Designing a minibinder against a hemerythrin-like protein

The target was a hemerythrin-like domain-containing protein from a Flavobacteriales bacterium.

Target sequence: MTKKAPQKRATELVSLSHEHHHALVFCVRLKKASQTTPEITQNYVRYFWENHISSHFDNEEKYLLHLIPTALLKEQFLSEHNEIRVLINKLLTSAEEVMNNALLLSEKLNQHIRFEERILFPEIEKFASKKELQAVALQLNKSADCPVFFPEFWK

Starting minibinder sequence: QSDEEEEPREYEDLMSPPSDEEQDEYLILLIVRRYLETSESSSPSEFAEIIRFHFNDDKELIISIFRSLLESGEVSPSEKEVLRALLAEFESQ

The predicted pose of the binder on its target:
């Protein structure tokens, strides 16, 4: 009888980890905002928020929140999403300190991805049943869109 | 809402969470696998930047993880080839 091998990332959550990779690419490129104007930086943040980050956060909140095993982890998860949403809104609505806020956004998003990949997802995988994870996988929206933005100011 | 029906083989589902080292190895291997899938659209230097950024430019940690993965039987030859290329980039810095 073939047993289900423990996986470092449950198959049902792999699509979220792929979205995290796209977000890390975004962060690395955003750190190069000094190579372009504040307006182009704001447009890049708007593009990535509208096409990738917003739906990623919405899906996690809708489909993973109830699988998070402790109140402390739920609080951190929601708090970090809110912190990033607030920072993005600040970046999109004000030209003040765009470079500093872009660097801060890159840092906060990276820290959040580390939290999810190193702590949150493993805890969900440990305590959620196979049926619960499979139900989540049916709900996750598979984006076919690779991030594409012009101008490629990071080059 | 309703009680969820769990399978009788819960023992296998209750494996210990991965250690910090195992999680770091997975994250680097994820990046390597994405590189292999997207090599046409990305450069090795960009992937190295992603790794440096995610691991807070901790060169000793990054190199140790790469060496551990290169010794692993769970990593394919093509993945090891990418790992060696990236490792050379980190060691040359």
């Amino acid at each position: 009888m073939t047993k289900k091998a423990p996986q470092k990332r449950a198959t049902e959550l792999v699509s979220l980890s792929h979205e995290h990779h796209h977000a890390l690419v975004f962060c690395v490129r955003l750190k190069k905002a000094s190579q372009t104007t504040p307006e182009i930086t704001q447009n890049y943040v708007r593009y990535f928020w509208e096409n990738h980050i917003s739906s990623h956060f919405d899906n996690e909140e809708k489909y993973l929140l109830h699988l998070i095993p402790t109140a402390l982890l739920k609080e951190q998860f929601l708090s970090e999403h809110n912190e990033i949403r607030v920072l993005i809104n600040k970046l999109l609505t004000s030209a003040e300190e765009v470079m500093n806020n872009a660097l801060l956004l890159s840092e906060k998003l990276n820290q959040h991805i580390r939290f999810e990949e190193r702590i949150l997802f493993p805890e969900i995988e440990k305590f959620a049943s196979k049926k619960e994870l499979q139900a989540v996988a049916l709900q996750l929206n598979k984006s076919a869109d690779c991030p594409v933005f012009f101008p490629e100011f990071w080059k | 809402q309703s009680d969820e029906e769990e399978e009788p083989r819960e023992y296998e589902d209750l494996m210990s969470p991965p250690s910090d080292e195992e999680q770091d190895e997975y994250l680097i291997l994820l990046i390597v696998r994405r590189y292999l899938e997207t090599s046409e659209s990305s450069s090795p230097s960009e992937f190295a930047e992603i790794i440096r950024f995610h691991f807070n430019d901790d060169k000793e940690l990054i190199i140790s993880i790469f060496r551990s993965l290169l010794e692993s039987g769970e990593v394919s030859p093509s993945e090891k080839e990418v790992l060696r290329a990236l490792l050379a980039e980190f060691e040359s810095q």

Every structure and every effect on binding described here was predicted by computer rather than measured.

The first design made two swaps in the binder, E6L and E25N. E6, in a loop, had grazed target S129, while E25, in helix 2, had no lasting contact. Predicted affinity fell sharply, and the binder could not be placed reliably on the target. Such sparse contacts do not explain the loss, though both swaps removed negative charge, which may have mattered.

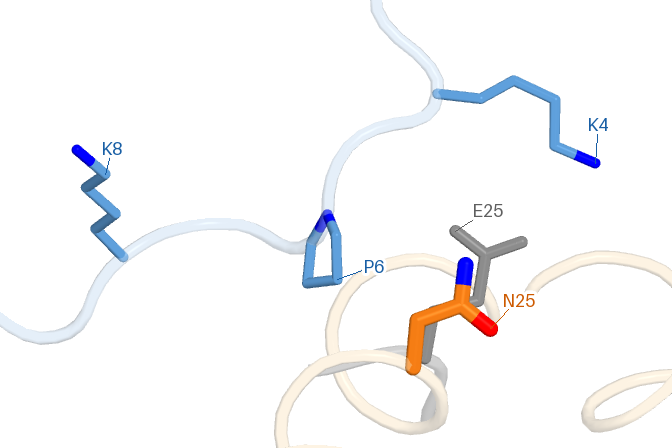
Binder swap E25N with target K4, P6 and K8; in the close-ups the old side chain is gray, the new one orange and target residues blue. These views use one predicted model apiece and draw its polar contacts as dashes; only those that persist from model to model count as bonds in the text.

Again from the starting design came E22D, L30F and R34Q, all in helix 2. E22 had no regular partner, L30 had rested against target S17, and R34 had lain against target H18 and H21, hydrogen bonding to H18. Predicted affinity was essentially unchanged, so the swaps were not kept. F30 and Q34 took over the same contacts, although the binder shifted and its D20 lost a salt bridge to target R118. Glutamine can hydrogen bond without a charge, which may be why it could stand in for arginine.

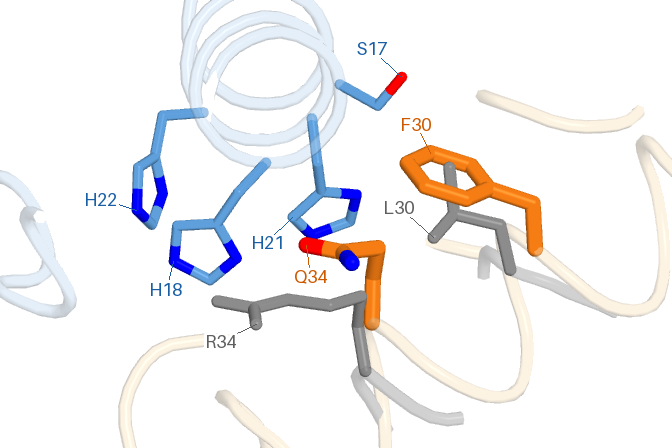
Binder swaps R34Q and L30F with target S17, H18, H21 and H22.

The next design paired P17D with E25K. The binder's loop residue P17 had only brushed target K126, and E25 had no steady partner. The predicted effect was negative, and no dependable binding arrangement emerged. A lysine at 25 might be repelled by the lysine-rich start of the target chain, but losing a rigid proline could also have mattered.

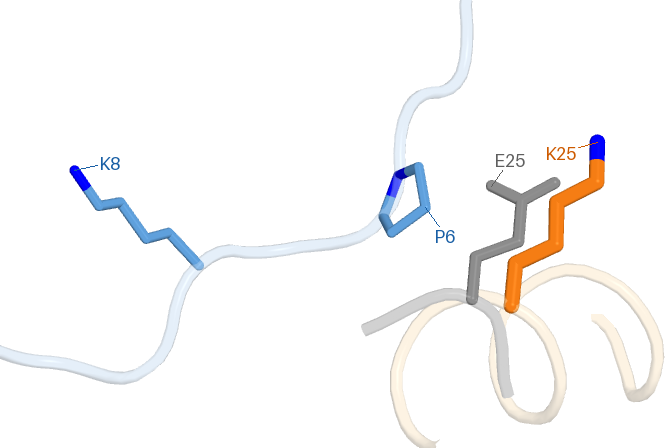
Binder swap E25K with target P6 and K8.

R9S, D24N and F47W were then tried together. The binder's R9, in helix 1, had made no lasting contact, D24 in helix 2 had formed a salt bridge with target R118, and F47 in helix 3 had leaned on target H21. This design was predicted to bind far worse, with its position on the target uncertain. Asparagine lacks the charge for a salt bridge, and tryptophan may have been too bulky, but the effects could not be separated.

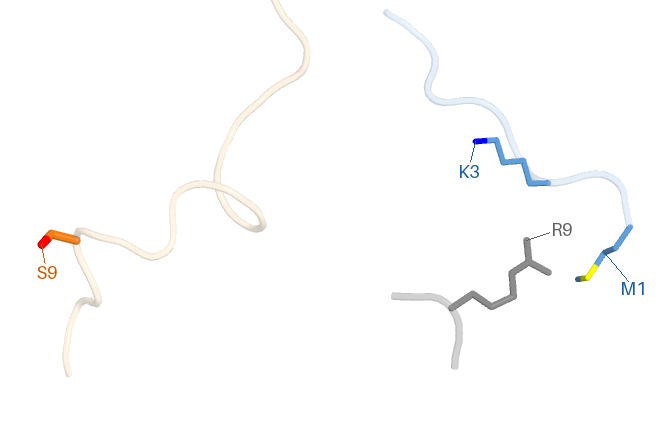
Binder swap R9S with target M1 and K3, the variant laid onto the earlier design's pose.

E7G replaced a binder loop residue that had lightly touched target K130. It was expected neither to help nor to hurt, and was left behind. The glycine had no steady contact, while binder L14 came to rest on target F127. The glutamate's glancing contact apparently contributed little.

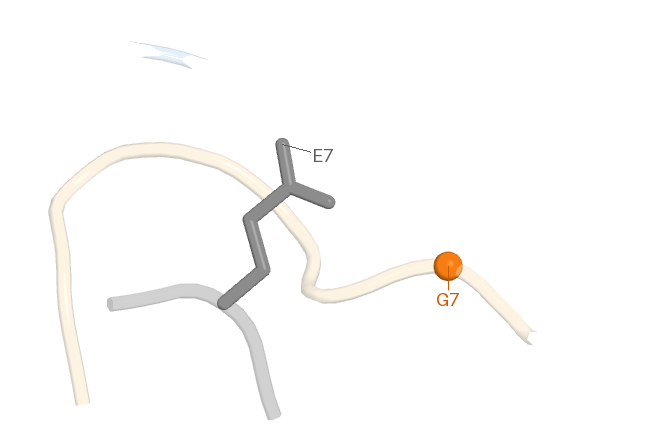
Binder swap E7G, the old binder laid onto the new pose, with no target residue close enough to draw.

Another design combined L27K in helix 2 with E49D and H54T in helix 3. L27 had lain against target E117 and R118, and E49 had touched target V28 and formed a salt bridge with K32. H54 had contacted target L24 and R114, hydrogen bonding to N110 and, through its backbone, to R114. Predicted affinity decreased greatly, leaving no trustworthy model of the complex. Lysine brought positive charge near R118, aspartate has less reach than glutamate, and threonine is a poor helix former, so any of them could have contributed.

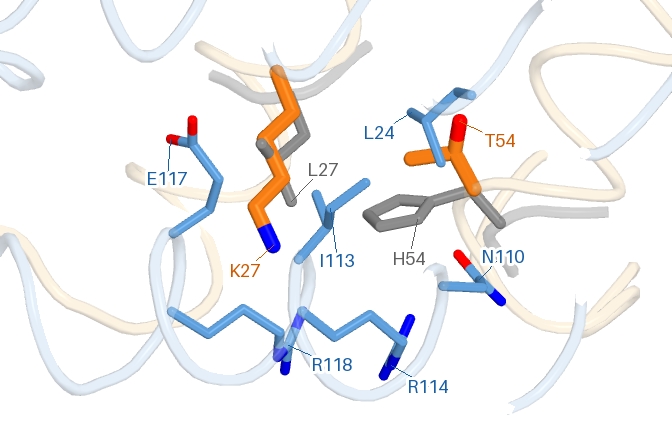
Binder swaps H54T and L27K with target L24, N110, I113, R114, E117 and R118, the variant laid onto the earlier design's pose.

E5D and E22D shortened two binder glutamates, neither of which had a regular partner on the target. Predicted affinity held level, and the starting design remained the best design so far. D5 made no lasting contact and D22 just grazed target Q7. Keeping the charge at such peripheral positions probably left little to change.

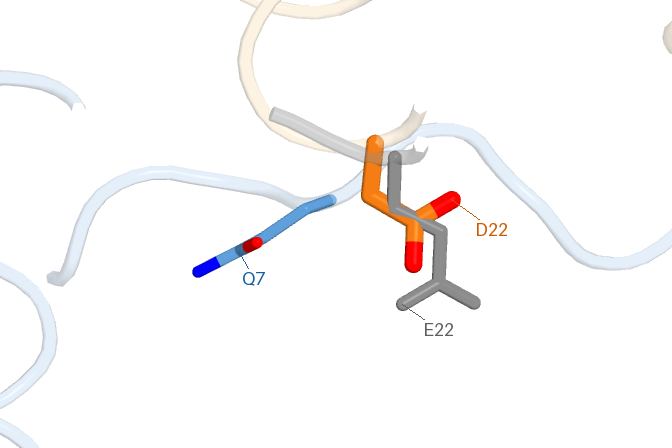
Binder swap E22D with target Q7.

Next came R9I, Y26D and R34Y. The binder's R9 had no steady contact, Y26 in helix 2 had rested against target K8 and R9, and R34 had engaged target H18 and H21. These swaps were expected to hurt badly, and the binder had no reliable placement. A rigid tyrosine ring may fit beside the histidines less easily than flexible arginine or glutamine, and aspartate may have weakened the helix.

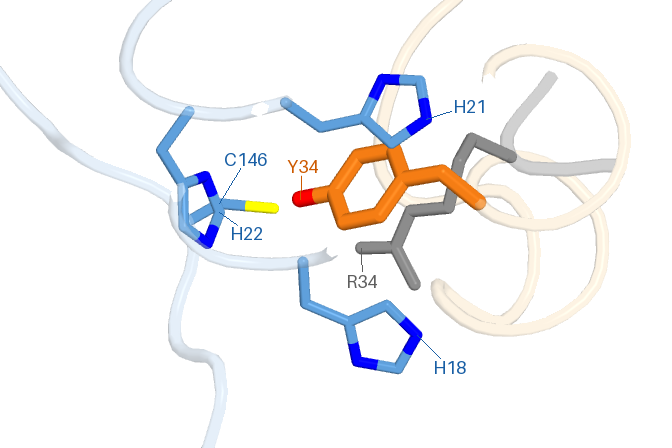
Binder swap R34Y with target H18, H21, H22 and C146.

H54A and F55Y changed neighbors in the binder's helix 3. H54 had touched target L24 and hydrogen bonded to N110 and R114, whereas F55 had only skimmed R114. The predicted effect was neutral, and neither swap was retained. A54 kept the L24 contact and the backbone bond to R114 but lost the bond to N110, and Y55 brushed R114 and R118. The binder also shifted, trading some contacts for others. The histidine's hydrogen bond therefore seemed dispensable.

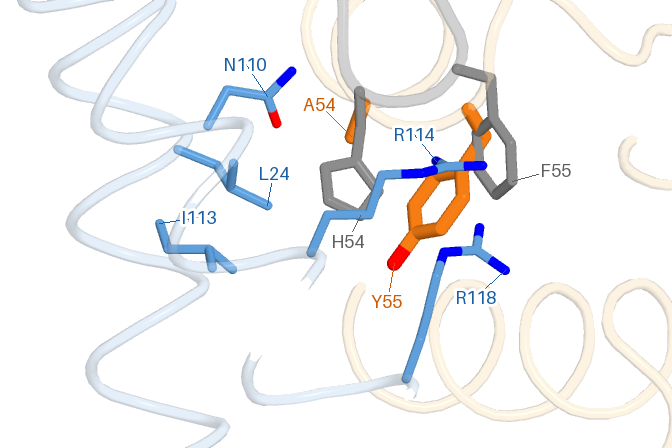
Binder swaps H54A and F55Y with target L24, N110, I113, R114 and R118.

I50V removed a single methyl group from a helix 3 residue that had sat against target L24 and V25. Predicted affinity rose substantially, making this the best design so far. Valine kept those contacts and added target V28, while binder H54 now reached target I113. The smaller side chain probably let the helix settle more snugly onto this hydrophobic patch.

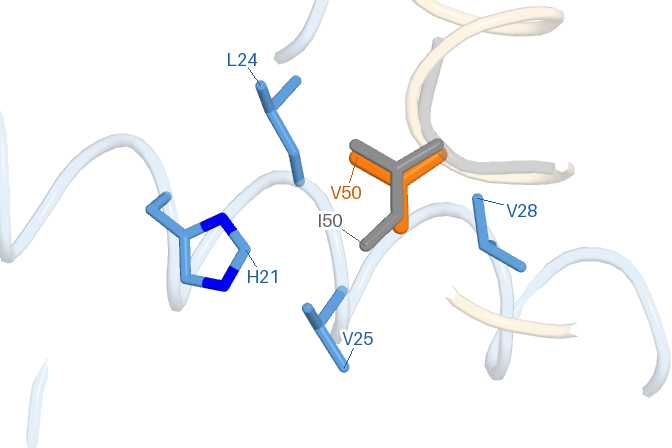
Binder swap I50V with target H21, L24, V25 and V28.

With V50 in place, the following design added L30K, E40L and E49D. L30 had originally touched target S17, the loop residue E40 had lain against target C146, and E49 had earlier contacted target V28 and K32. The predicted effect was strongly negative, and the binding position became uncertain. Lysine may have put a charge where a nonpolar side chain fitted better. E49D had now featured in two large losses, though never alone.

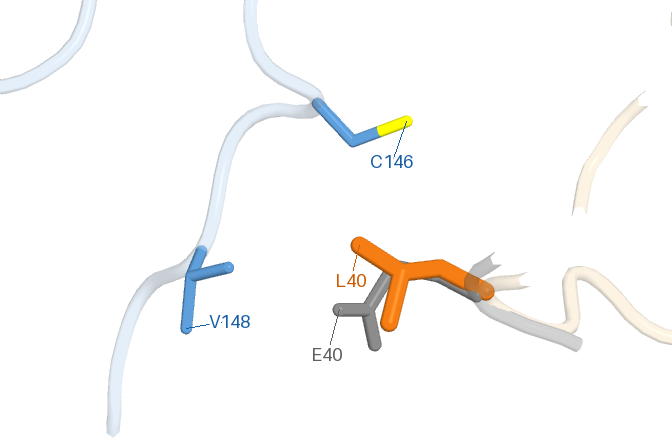
Binder swap E40L with target C146 and V148.

F53Q was also made on the V50 design. The phenylalanine, in helix 3, had nestled among target C27, V28, K31, S106 and N110, with a backbone hydrogen bond to N110. The variant was predicted to bind much worse and could not be placed with confidence. This time the loss belonged to one swap. A smaller, polar glutamine presumably could not replace the broad nonpolar surface of the ring.

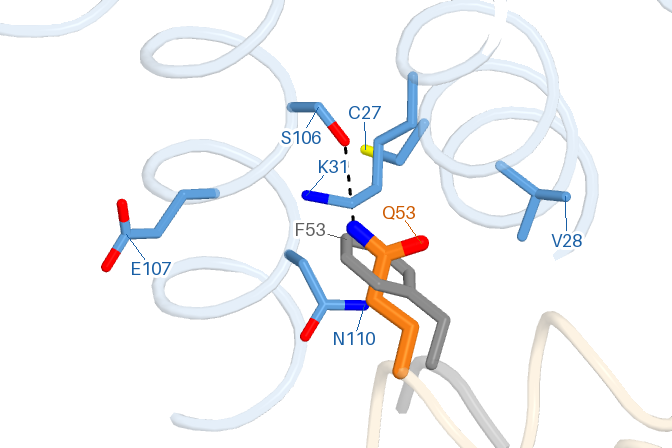
Binder swap F53Q with target C27, V28, K31, S106, E107 and N110.

E7Q, D24G and E25F each removed an acidic binder side chain. E7 had no lasting contact in the V50 design, D24 had paired with target R118, and E25 had grazed target K4 and P6. Predicted affinity fell steeply, with no dependable arrangement of the two chains. Glycine cannot form the salt bridge and tends to loosen helices. Every design altering D24 or E25 had fared worse, which hinted that their charges mattered, although other swaps always came along.

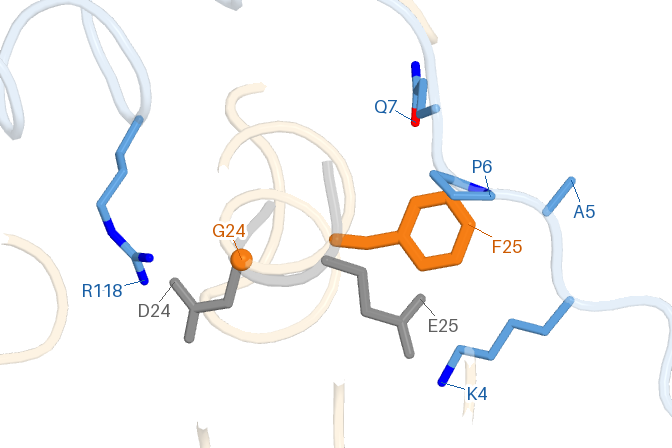
Binder swaps D24G and E25F with target K4, A5, P6, Q7 and R118, the variant laid onto the earlier design's pose.

The V50 design then received E4W and H54F. E4, in a loop, had no steady partner, while H54 had touched target L24, I113 and R114 and hydrogen bonded to N110 and R114. Predicted affinity increased, and this became the best design so far. W4 made no lasting contact. F54 gave up the N110 bond, kept the other contacts and added target E117, while binder R34 lost a bond to the backbone of target A144. A nonpolar ring plausibly suited L24 and I113, but a contribution from W4 could not be excluded.

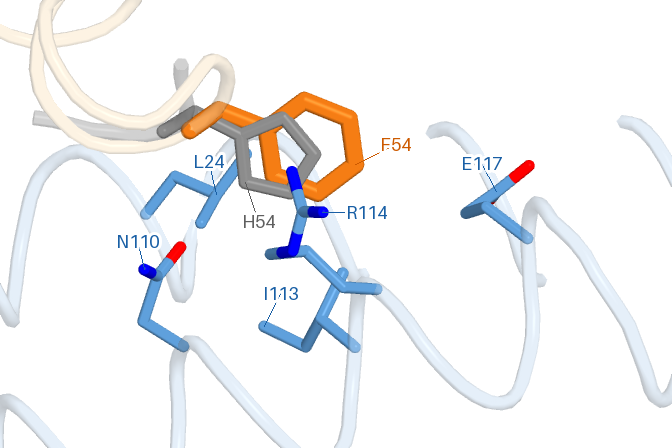
Binder swap H54F with target L24, N110, I113, R114 and E117.

Onto that design went E22S and E46R. E22 had brushed target K4 and P6, and E46, in helix 3, had formed a salt bridge with target R29. The pair was expected to hurt and was dropped. S22 rested against target P6 and Q7, with a hydrogen bond between its backbone and that of Q7, but R46 put a positive charge close to R29. The binder shifted, and V50 lost touch with target V28. Turning attraction into repulsion was the likeliest cause.

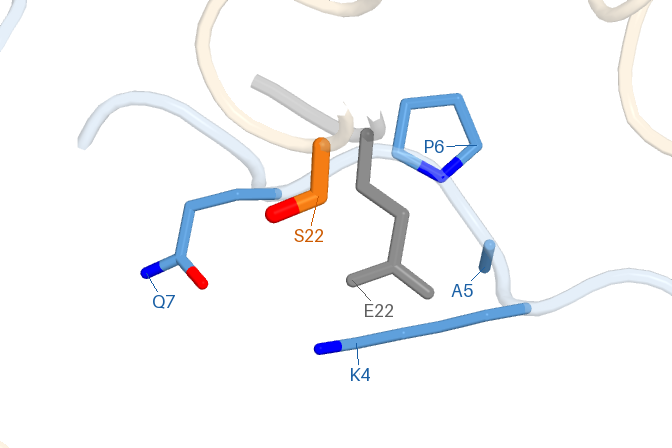
Binder swap E22S with target K4, A5, P6 and Q7.

Q23M, Y26A and F54Y were added to the design carrying W4, V50 and F54. Q23 had touched target R118 and hydrogen bonded to its backbone. Y26 had lain along target Q7, K8 and R9, bonding to the backbone of R9, and F54 had contacted target L24, I113, R114 and E117. The result was predicted to bind better and became the best design so far. M23 reached target Q7, R118 and P122, A26 touched only K8, and Y54 kept the old contacts except E117. Binder L29 gained target P6, and L30 gained target R9 and V14. Flexible methionine and small alanine may have let helix 2 fit more closely, though no swap could be credited alone.

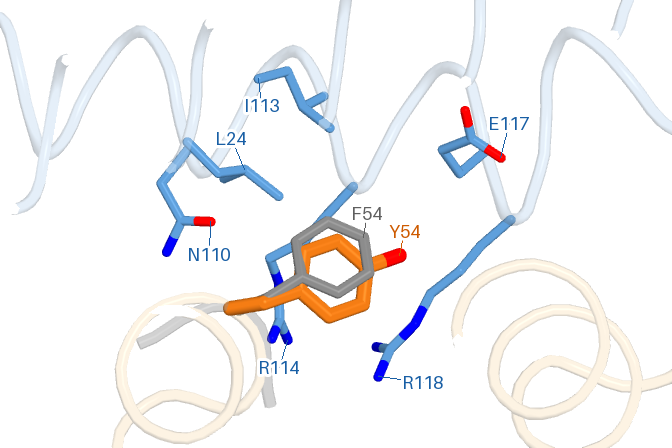
Binder swap F54Y with target L24, N110, I113, R114, E117 and R118.

From there, a design combined S39E, E40A and Y54F. In the binder's loop, S39 had no regular partner and E40 had hydrogen bonded to target H22, while Y54 had rested on target L24, I113 and R114. Predicted affinity decreased, so the swaps were discarded. Neither E39 nor A40 held a contact, and F54 touched the same residues as the tyrosine. Losing the H22 bond was a plausible cause, but binder F53 also lost target L24, and the tyrosine's hydroxyl may have mattered.

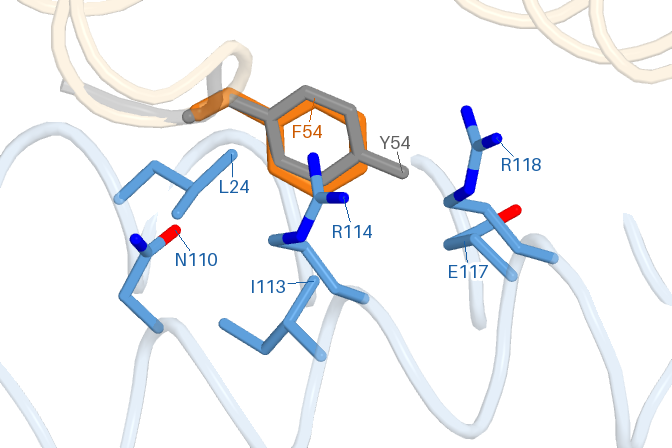
Binder swap Y54F with target L24, N110, I113, R114, E117 and R118.

E22D was tried alone on the best design so far, where E22 had formed a salt bridge with target K4. Predicted affinity stayed about the same, and the glutamate was kept. D22 rested against target Q7 instead, and binder N56 gained a hydrogen bond to target R114. The K4 bridge was apparently minor or readily offset.

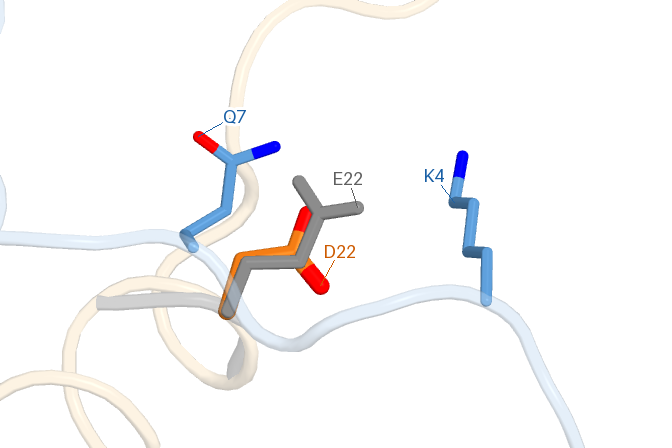
Binder swap E22D with target K4 and Q7.

The best design overall carried E4W, Q23M, Y26A, I50V and H54Y. It was predicted to bind far better than the starting design, with a confidently modelled interface.

Final minibinder sequence: QSDWEEEPREYEDLMSPPSDEEMDEALILLIVRRYLETSESSSPSEFAEVIRFYFNDDKELIISIFRSLLESGEVSPSEKEVLRALLAEFESQ

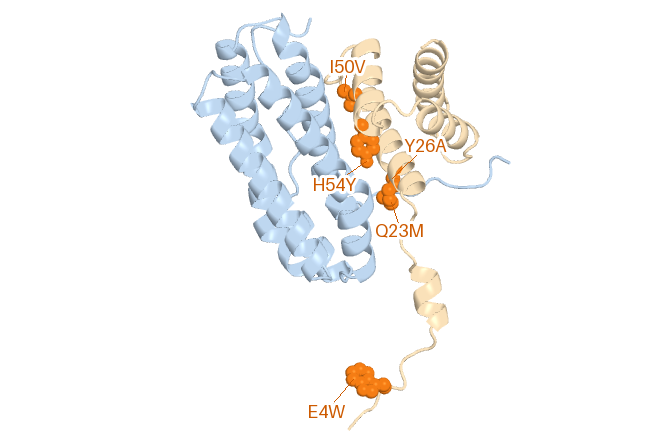
The whole final complex, with the target pale blue, the binder pale orange and the side chains that differ from the start as orange spheres.

The predictions favored a closely fitted hydrophobic center on the binder's helix 3. The clearest evidence was for valine rather than isoleucine at 50, against target L24, V25 and V28, and for phenylalanine rather than polar glutamine at 53, beside target C27, V28 and K31. The leading designs had phenylalanine or tyrosine at 54, against target L24 and I113, although alanine was tolerated earlier. On helix 2, they favored methionine at 23 and alanine at 26 as part of a group, with leucines kept at 27 and 30, and arginine or glutamine at 34 to hydrogen bond to target H18.

Around that center, the predictions favored acidic binder residues facing the target's positive charges: D24 with R118, E46 with R29 and E49 with K32. Keeping binder E25, and E40 for its bond to target H22, also looked prudent, while position 22 accepted either acid. They disfavored removing or shortening the acids at 24 and 49, placing arginine opposite target R29, and putting lysine at binder positions 25, 27 or 30, though these cautions all came from swaps made in combination.